Side-chain changes in an antibody against a DUF4878 protein

The starting design was an antibody Fv that sat across helices, strands and loops of its target, a DUF4878 domain-containing protein from Bacillales.

Target sequence: MKKLFISFIGLIALLTGCNQGASSEDIANLAYEWEKANFDRDYEQQQKYIYEEGSYEAYKGDEKIDSGLKYGDIRYEIYFDERIERYYIFTDFKNPNGENSVEDNIVLRKKDEEWKVDTSESLDIVRKDISEKFAREACINCK

Starting design: VH: EVQLLESGGDLIQPGGSLRLSCAASGVTINKLQMSWVRQAPGKGLEWVSIILNGIDSIYADSVKGRFTISRDNSKNTLYLQMHSLRAEDTAVYYCARHSKKATMDVWGKGTTVTVSS VL: DIVMTQSPSFLSASVGDRVTITCRASQGIEKVLAWYQQKPGKAPKLLIQATSSLQSGVPSRFSGSGSGTEFTLTISSLQPEDFATYYCQQHFKSRLTFGQGTKVEIK

In silico complex, binder last:
Amino acid sequence: MKKLFISFIGLIALLTGCNQGASSEDIANLAYEWEKANFDRDYEQQQKYIYEEGSYEAYKGDEKIDSGLKYGDIRYEIYFDERIERYYIFTDFKNPNGENSVEDNIVLRKKDEEWKVDTSESLDIVRKDISEKFAREACINCK
Amino acid sequence: EVQLLESGGDLIQPGGSLRLSCAASGVTINKLQMSWVRQAPGKGLEWVSIILNGIDSIYADSVKGRFTISRDNSKNTLYLQMHSLRAEDTAVYYCARHSKKATMDVWGKGTTVTVSS
Amino acid sequence: DIVMTQSPSFLSASVGDRVTITCRASQGIEKVLAWYQQKPGKAPKLLIQATSSLQSGVPSRFSGSGSGTEFTLTISSLQPEDFATYYCQQHFKSRLTFGQGTKVEIK
């Protein structure tokens, strides 16, 4: 499953002179881990992903749950803003803890060579605006 | 400036239904934590429900199964759908926005629900 | 759920008095406690978050202290506008709970 695309990705990276490690699948995995931490009510895990300390407060005393959210349950639309080095991810999935659909926005920003969730910028982006301004870098689990 | 305005409170008979609205201005609510808090006449504050970052809903046991918190992002409005109303549900209902520290730093003025025969 | 118990429920005091209100949690909540002020016919107003951090515009005569299960709101010199009901609230868990309230009345 994951092994089947290594040769194509490697060839493209060599031809373009890219880059090390920020594949679309890596970015989607990071978005998944962030969403999983949220739906599991896992304060400690959430804090590992935030760009700015104190920018996202989950209830520290909540008991963690196992939401059952899986990587394959989520549709990921990924955009990259090369000028300011931002990933914009739009996720669509069924709420694992309820009956509603979820549409979420995630901005990743680089800190100390790691991609982190900028929770403030995540509030500000709108899918229509991003999709009209940038070419979609990837769509994972999109059909 | 962030403002919250509740509406939809009314006089209603036991067993009836109401939908409360909380219109927000000065902020987009689609990912905010927001709560409903009620206060019966002469009583203290009682938390009713919270929507966590627009993702998950939690209810006080006294209303679970009868009340539903929701929002409409296109109208920037939070709702509390109430069914099977009881005399004990008589209260002023406030909506509130949570800060990043999880405290309720912006409150509406409240809307009054009276459940009486 | 975490039960919050305030003491006293009612307090009669004069302008200029030092007023102390106590809040006890049924389990440890670290410093994750807020205080609200409510005047008759008005919505509650957040005074203090994280036990001791005053909200912008709150007079310095208000202070908070405590940790774990025992917390205190202090008004160092009571003013006429401070006659109100005060509520503590834990925000350590998402199932939020308030104390029963302390009504501060003029003596």

Every structure and binding change here was computed rather than measured. Numbering runs sequentially along each chain, not by an antibody scheme.

Several heavy-chain side chains gathered around target Tyr59. Heavy-chain Lys31 and Asp56 formed salt bridges with target Asp104 and Arg41, respectively, while the light chain lay along the target loop from Tyr59 to Asp62. Each mutant was compared with the baseline, the best design up to that point.

1. Relative to the baseline, heavy-chain Asn53Val with light-chain Phe92Pro made the antibody a far poorer predicted binder. Heavy-chain Asn53 had hydrogen-bonded to target Tyr56, and light-chain Phe92 had made backbone hydrogen bonds with target Lys60 and Gly61. Valine has no polar side chain and proline no backbone NH, so either could have hurt, but the mutant could not be placed reliably on the target.

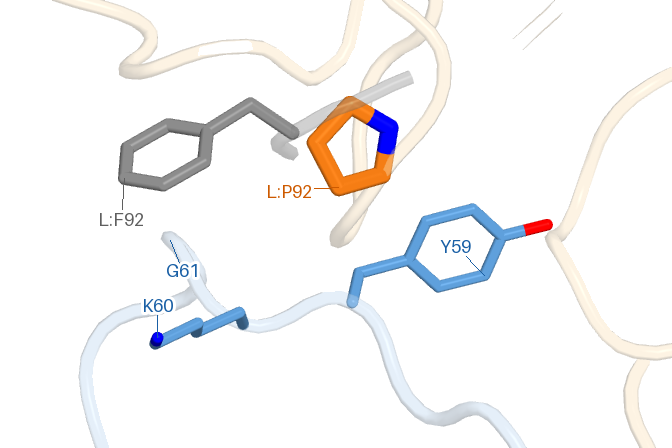
Light-chain Phe92Pro, overlaid on the earlier pose near target Tyr59, Lys60 and Gly61, with the old side chain gray, the new one orange and the target blue. In every panel, a dashed line is a polar contact in that particular model; the discussion ignores those that don't recur across predictions.

2. The mutant with heavy-chain Lys31Tyr and Gln33Leu showed poorer predicted binding. The lysine had paired with target Asp104 and hydrogen-bonded to the backbone of target Asn105, whereas tyrosine merely rested against that aspartate. Leucine still touched target Tyr59 but lacked the glutamine's hydrogen bond. Both substitutions traded polar interactions for simple packing, which probably explained the decline.

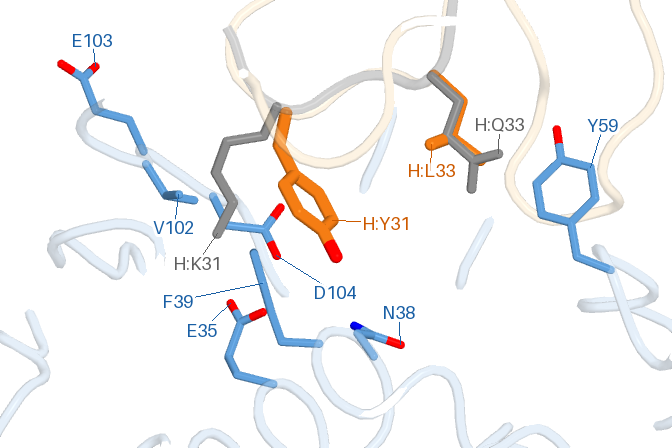
Heavy-chain Lys31Tyr and Gln33Leu near target Asp104 and Tyr59, with the old binder overlaid on the new pose.

3. With heavy-chain Ile50Asp and Ser57Ile, association was predicted to be favored over the baseline, and both were carried forward. The aspartate gave up most of the old packing against target Tyr59, but the new isoleucine reached target Asn100, where serine had made no lasting contact. Heavy-chain Asp56 also gained a hydrogen bond to target Asn95. These gains may have outweighed the losses, though neither substitution was tested alone.

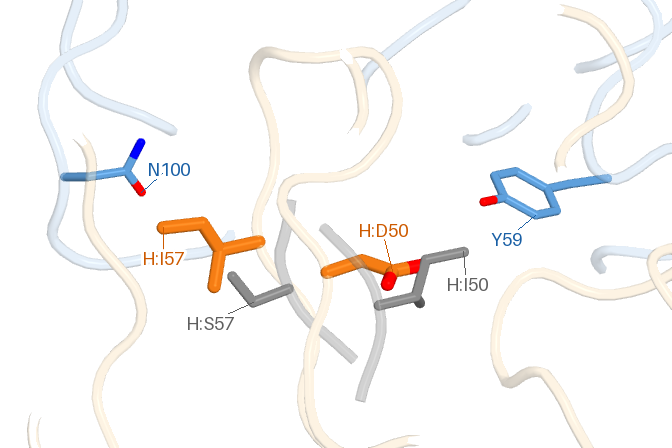
Heavy-chain Ser57Ile and Ile50Asp with target Asn100 and Tyr59.

4. Heavy-chain His98Arg made the antibody a far poorer predicted binder than the new baseline. The histidine by now only grazed target Tyr59, and arginine hydrogen-bonded to it. However, the salt bridge from heavy-chain Lys31 to target Asp104 disappeared, as did packing against target Tyr56 and Val102. The long, charged side chain may have won its bond by displacing the rest of the interface.

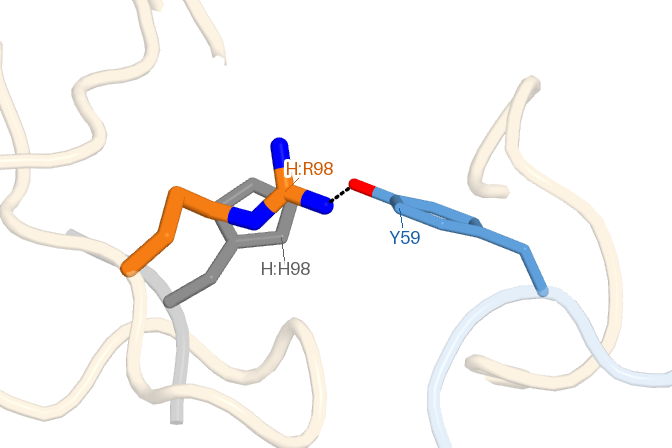
Heavy-chain His98Arg with target Tyr59.

5. The heavy-chain Asn30Arg and Ile55Phe mutant showed better computed binding and became the baseline. Asparagine had scarcely reached target Asn105; the longer arginine hydrogen-bonded to it and to the backbone of target Glu103. Phenylalanine gave up the isoleucine's contacts with target Asn38 and Phe39 and lay along target Val102, Glu103 and Asp104, its backbone bonding to target Asn100. Together they appeared to fit this strand more closely.

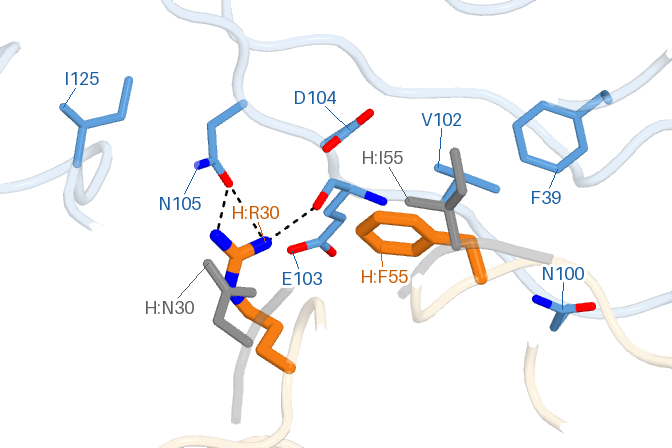
Heavy-chain Ile55Phe and Asn30Arg with target Asn100 and the stretch from Val102 to Asn105.

6. For the mutant carrying heavy-chain Asp56Glu and light-chain Ser94Asp, modelled association was disfavored relative to the baseline. Glutamate kept the salt bridge to target Arg41 but lost the hydrogen bond to target Asn95, perhaps because of its extra length. The light-chain aspartate also paired with target Arg41, yet it replaced the serine's side-chain hydrogen bond to target Asp62 with a close approach of like charges.

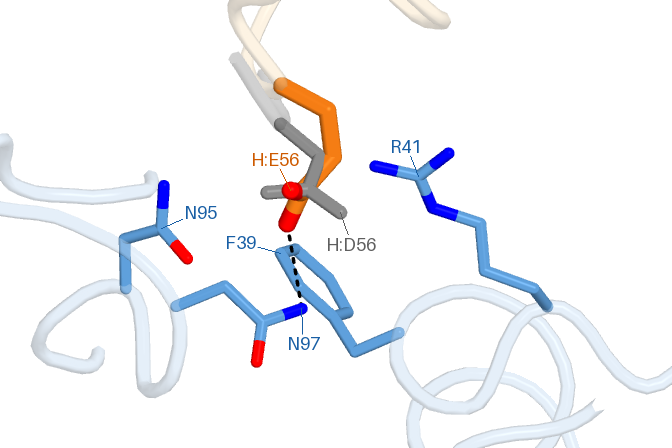
Heavy-chain Asp56Glu with target Phe39, Arg41, Asn95 and Asn97.

7. Light-chain Phe92Asn and Ser94Met together made the antibody a far poorer binder in the model. The backbone hydrogen bonds survived at both positions. But asparagine lost the ring's packing against target Lys60 and Gly61, and methionine, despite touching more of the target, lost the hydroxyl's bond to target Asp62. Backbone contacts alone seemed insufficient along this loop.

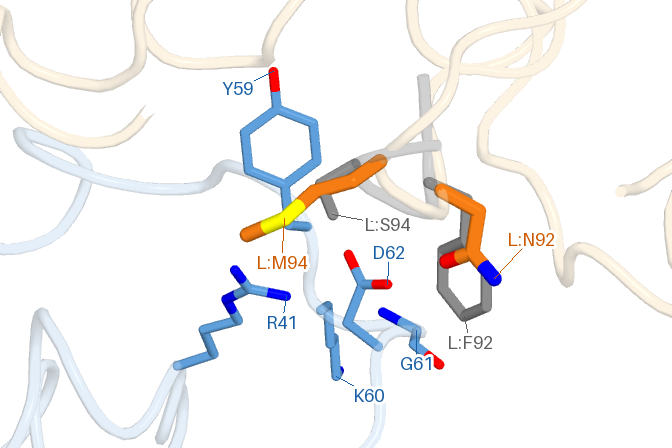
Light-chain Phe92Asn and Ser94Met with target Arg41 and the loop from Tyr59 to Asp62.

8. The heavy-chain Leu52Ile and Asn53Gly mutant showed poorer predicted binding. Isoleucine settled against target Tyr59, which leucine had only brushed. Glycine, having no side chain, surrendered both the hydrogen bond and the packing with target Tyr56. That loss, perhaps with a more flexible loop, was the likelier cause.

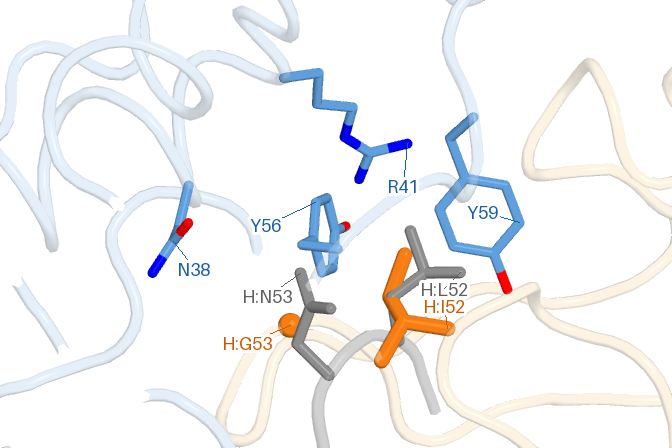
Heavy-chain Asn53Gly and Leu52Ile with target Tyr56 and Tyr59.

9. With heavy-chain Ile58Ala and light-chain Ser94Asp, computed association was less favorable than for the baseline. Alanine removed only a marginal contact with target Arg41. The aspartate again gained a salt bridge to that arginine and again lost the side-chain bond to target Asp62, while heavy-chain packing against target Asn97 and Asn100 fell away. The added charge pair apparently could not cover these costs.

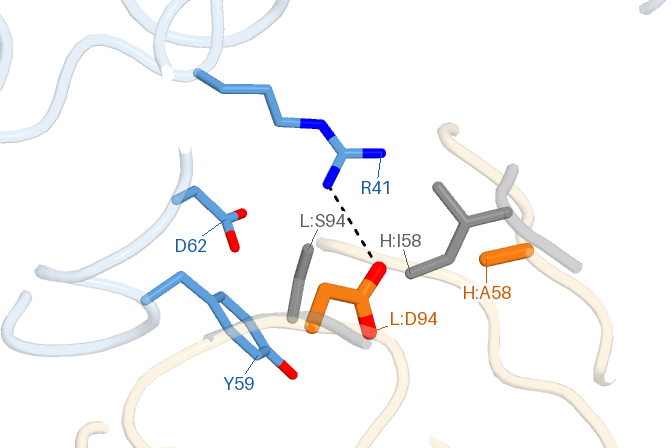
Light-chain Ser94Asp and heavy-chain Ile58Ala with target Arg41, Tyr59 and Asp62.

10. On its own, heavy-chain Asn53Val made the antibody a poorer predicted binder than the baseline. Valine still leaned on target Tyr56 but could not hydrogen-bond to it, and heavy-chain Arg30 lost its bonds to target Glu103 and Asn105. This isolated substitution suggested that a nonpolar group of similar size was no replacement for the amide.

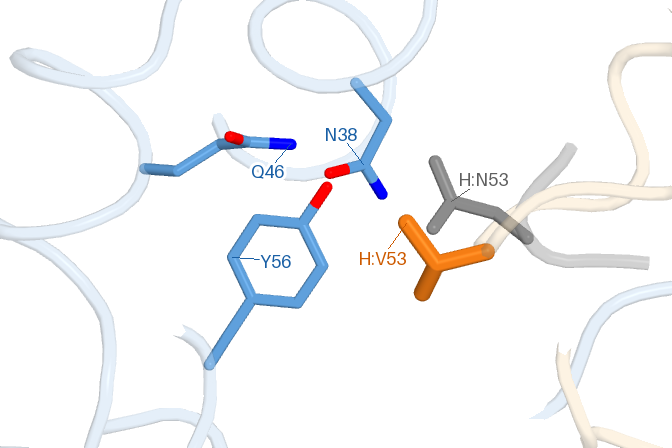
Heavy-chain Asn53Val with target Asn38, Gln46 and Tyr56.

11. The heavy-chain Gln33Pro mutant showed poorer modelled binding. Glutamine had both packed against target Tyr59 and hydrogen-bonded to it, whereas proline hardly reached it. Heavy-chain His98 picked up a bond to that tyrosine, but contacts with target Leu123, Asn95 and Asn100 were lost, possibly because the rigid proline shifted the surrounding loops.

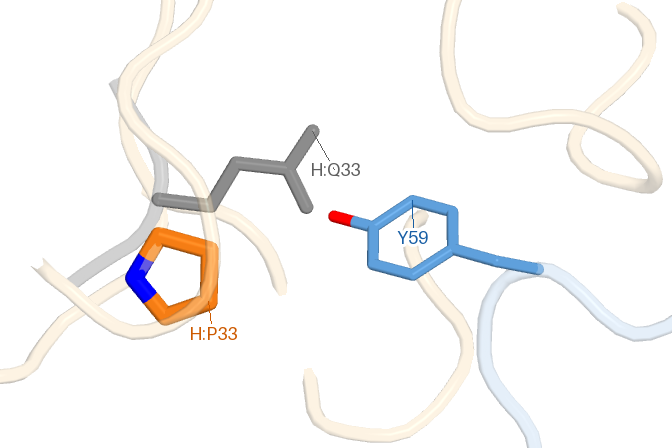
Heavy-chain Gln33Pro with target Tyr59.

12. For the mutant carrying heavy-chain Asp56Asn and light-chain Ser94Tyr, predicted association was strongly disfavored. The neutral asparagine stayed against target Phe39 but lost the salt bridge to target Arg41 and the hydrogen bonds to target Asn95 and Asn97. Tyrosine touched target Asp62 without reproducing the serine's side-chain bond. Lost charge and added bulk could both have contributed.

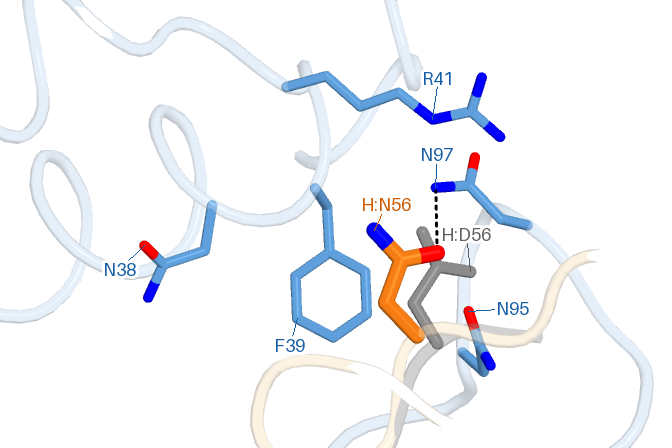
Heavy-chain Asp56Asn with target Phe39, Arg41, Asn95 and Asn97.

13. Relative to the baseline, heavy-chain Gly54Asn made the antibody a better predicted binder, and it was kept. Glycine had made no stable contact, whereas asparagine rested against target Asn38. Filling that space plausibly supplied the gain, even though heavy-chain Lys31 lost its bond to the backbone of target Asn105 and heavy-chain Gln33 its packing against target Tyr59.

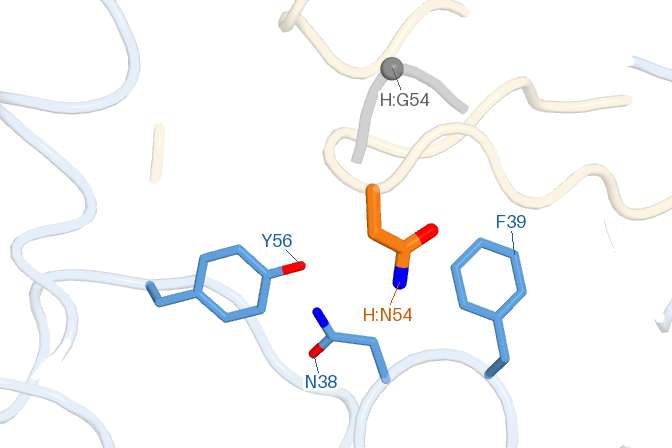
Heavy-chain Gly54Asn near target Asn38, Phe39 and Tyr56, with the old binder overlaid on the new pose.

14. The heavy-chain Arg30Ser and Lys31His mutant showed essentially unchanged predicted binding and was not adopted. The arginine's hydrogen bonds and the lysine's salt bridge to target Asp104 vanished, along with contacts to target Tyr56 and Asn38. In exchange, histidine bonded to the backbone of target Glu103, heavy-chain Asn53 met target Leu123, and heavy-chain Lys100 formed a salt bridge with target Asp124. These may have compensated, though the contacts did not fully explain the tie.

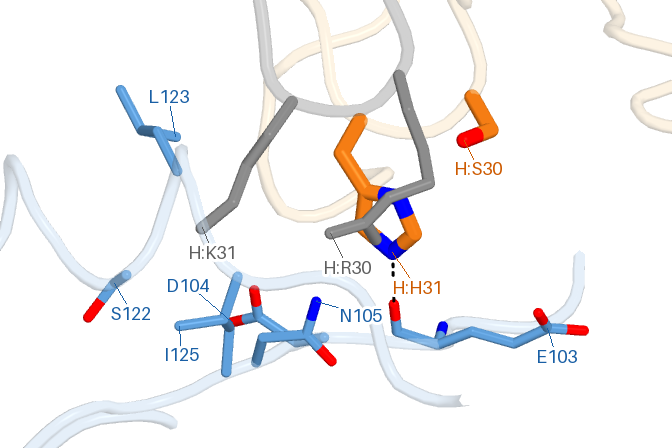
Heavy-chain Lys31His and Arg30Ser with target Glu103, Asp104, Asn105 and Leu123.

15. With light-chain Phe92Tyr, computed association was on par with the baseline, so phenylalanine stayed. Tyrosine preserved the packing against target Lys60 and Gly61 and the backbone bond to the latter. The ring seemed to do the work, and the added hydroxyl found no partner on the target.

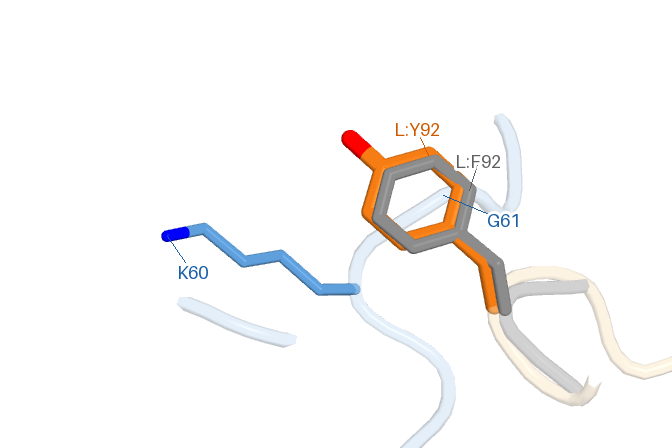
Light-chain Phe92Tyr with target Lys60 and Gly61.

The best design overall was mutant 13, which carried heavy-chain Asn30Arg, Ile50Asp, Gly54Asn, Ile55Phe and Ser57Ile with the original light chain. Its interface was modelled with confidence, and it was predicted to bind far better than the start.

Final design: VH: EVQLLESGGDLIQPGGSLRLSCAASGVTIRKLQMSWVRQAPGKGLEWVSDILNNFDIIYADSVKGRFTISRDNSKNTLYLQMHSLRAEDTAVYYCARHSKKATMDVWGKGTTVTVSS VL: DIVMTQSPSFLSASVGDRVTITCRASQGIEKVLAWYQQKPGKAPKLLIQATSSLQSGVPSRFSGSGSGTEFTLTISSLQPEDFATYYCQQHFKSRLTFGQGTKVEIK

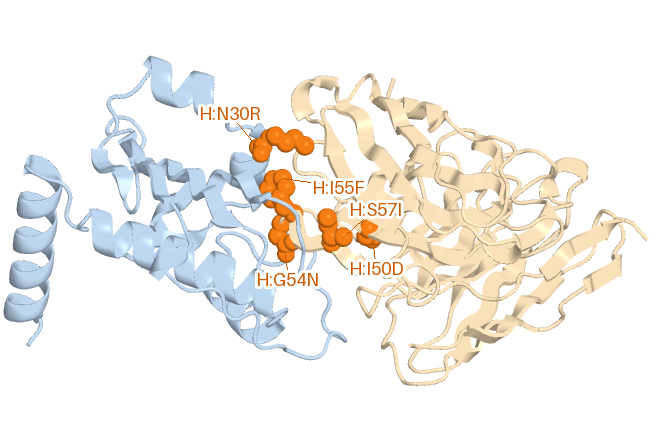
The final complex, with the target pale blue, the binder pale orange and side chains that differ from the start as orange spheres.

So what did this target want? The predictions favored a well-filled second heavy-chain binding loop: Asn53 bonding to target Tyr56, Asn54 against target Asn38, aromatic Phe55 along the target strand, and hydrophobic Ile57 against target Asn100. Within that loop, short, acidic heavy-chain Asp56 linked target Arg41, Asn95 and Asn97. They also favored a hydrogen-bonding glutamine at heavy-chain 33 for target Tyr59, an aromatic ring at light-chain 92 for target Lys60 and Gly61, and a small hydroxyl at light-chain 94 for target Asp62. Long basic residues suited heavy-chain 30 and 31, although serine and histidine together did about as well.

Many of these preferences were inferred from paired substitutions. With that caution, the predictions argued against proline at heavy-chain 33 or light-chain 92, arginine at heavy-chain 98, removing the amide at heavy-chain 53, lengthening or neutralizing heavy-chain Asp56, and acidic or bulky residues at light-chain 94.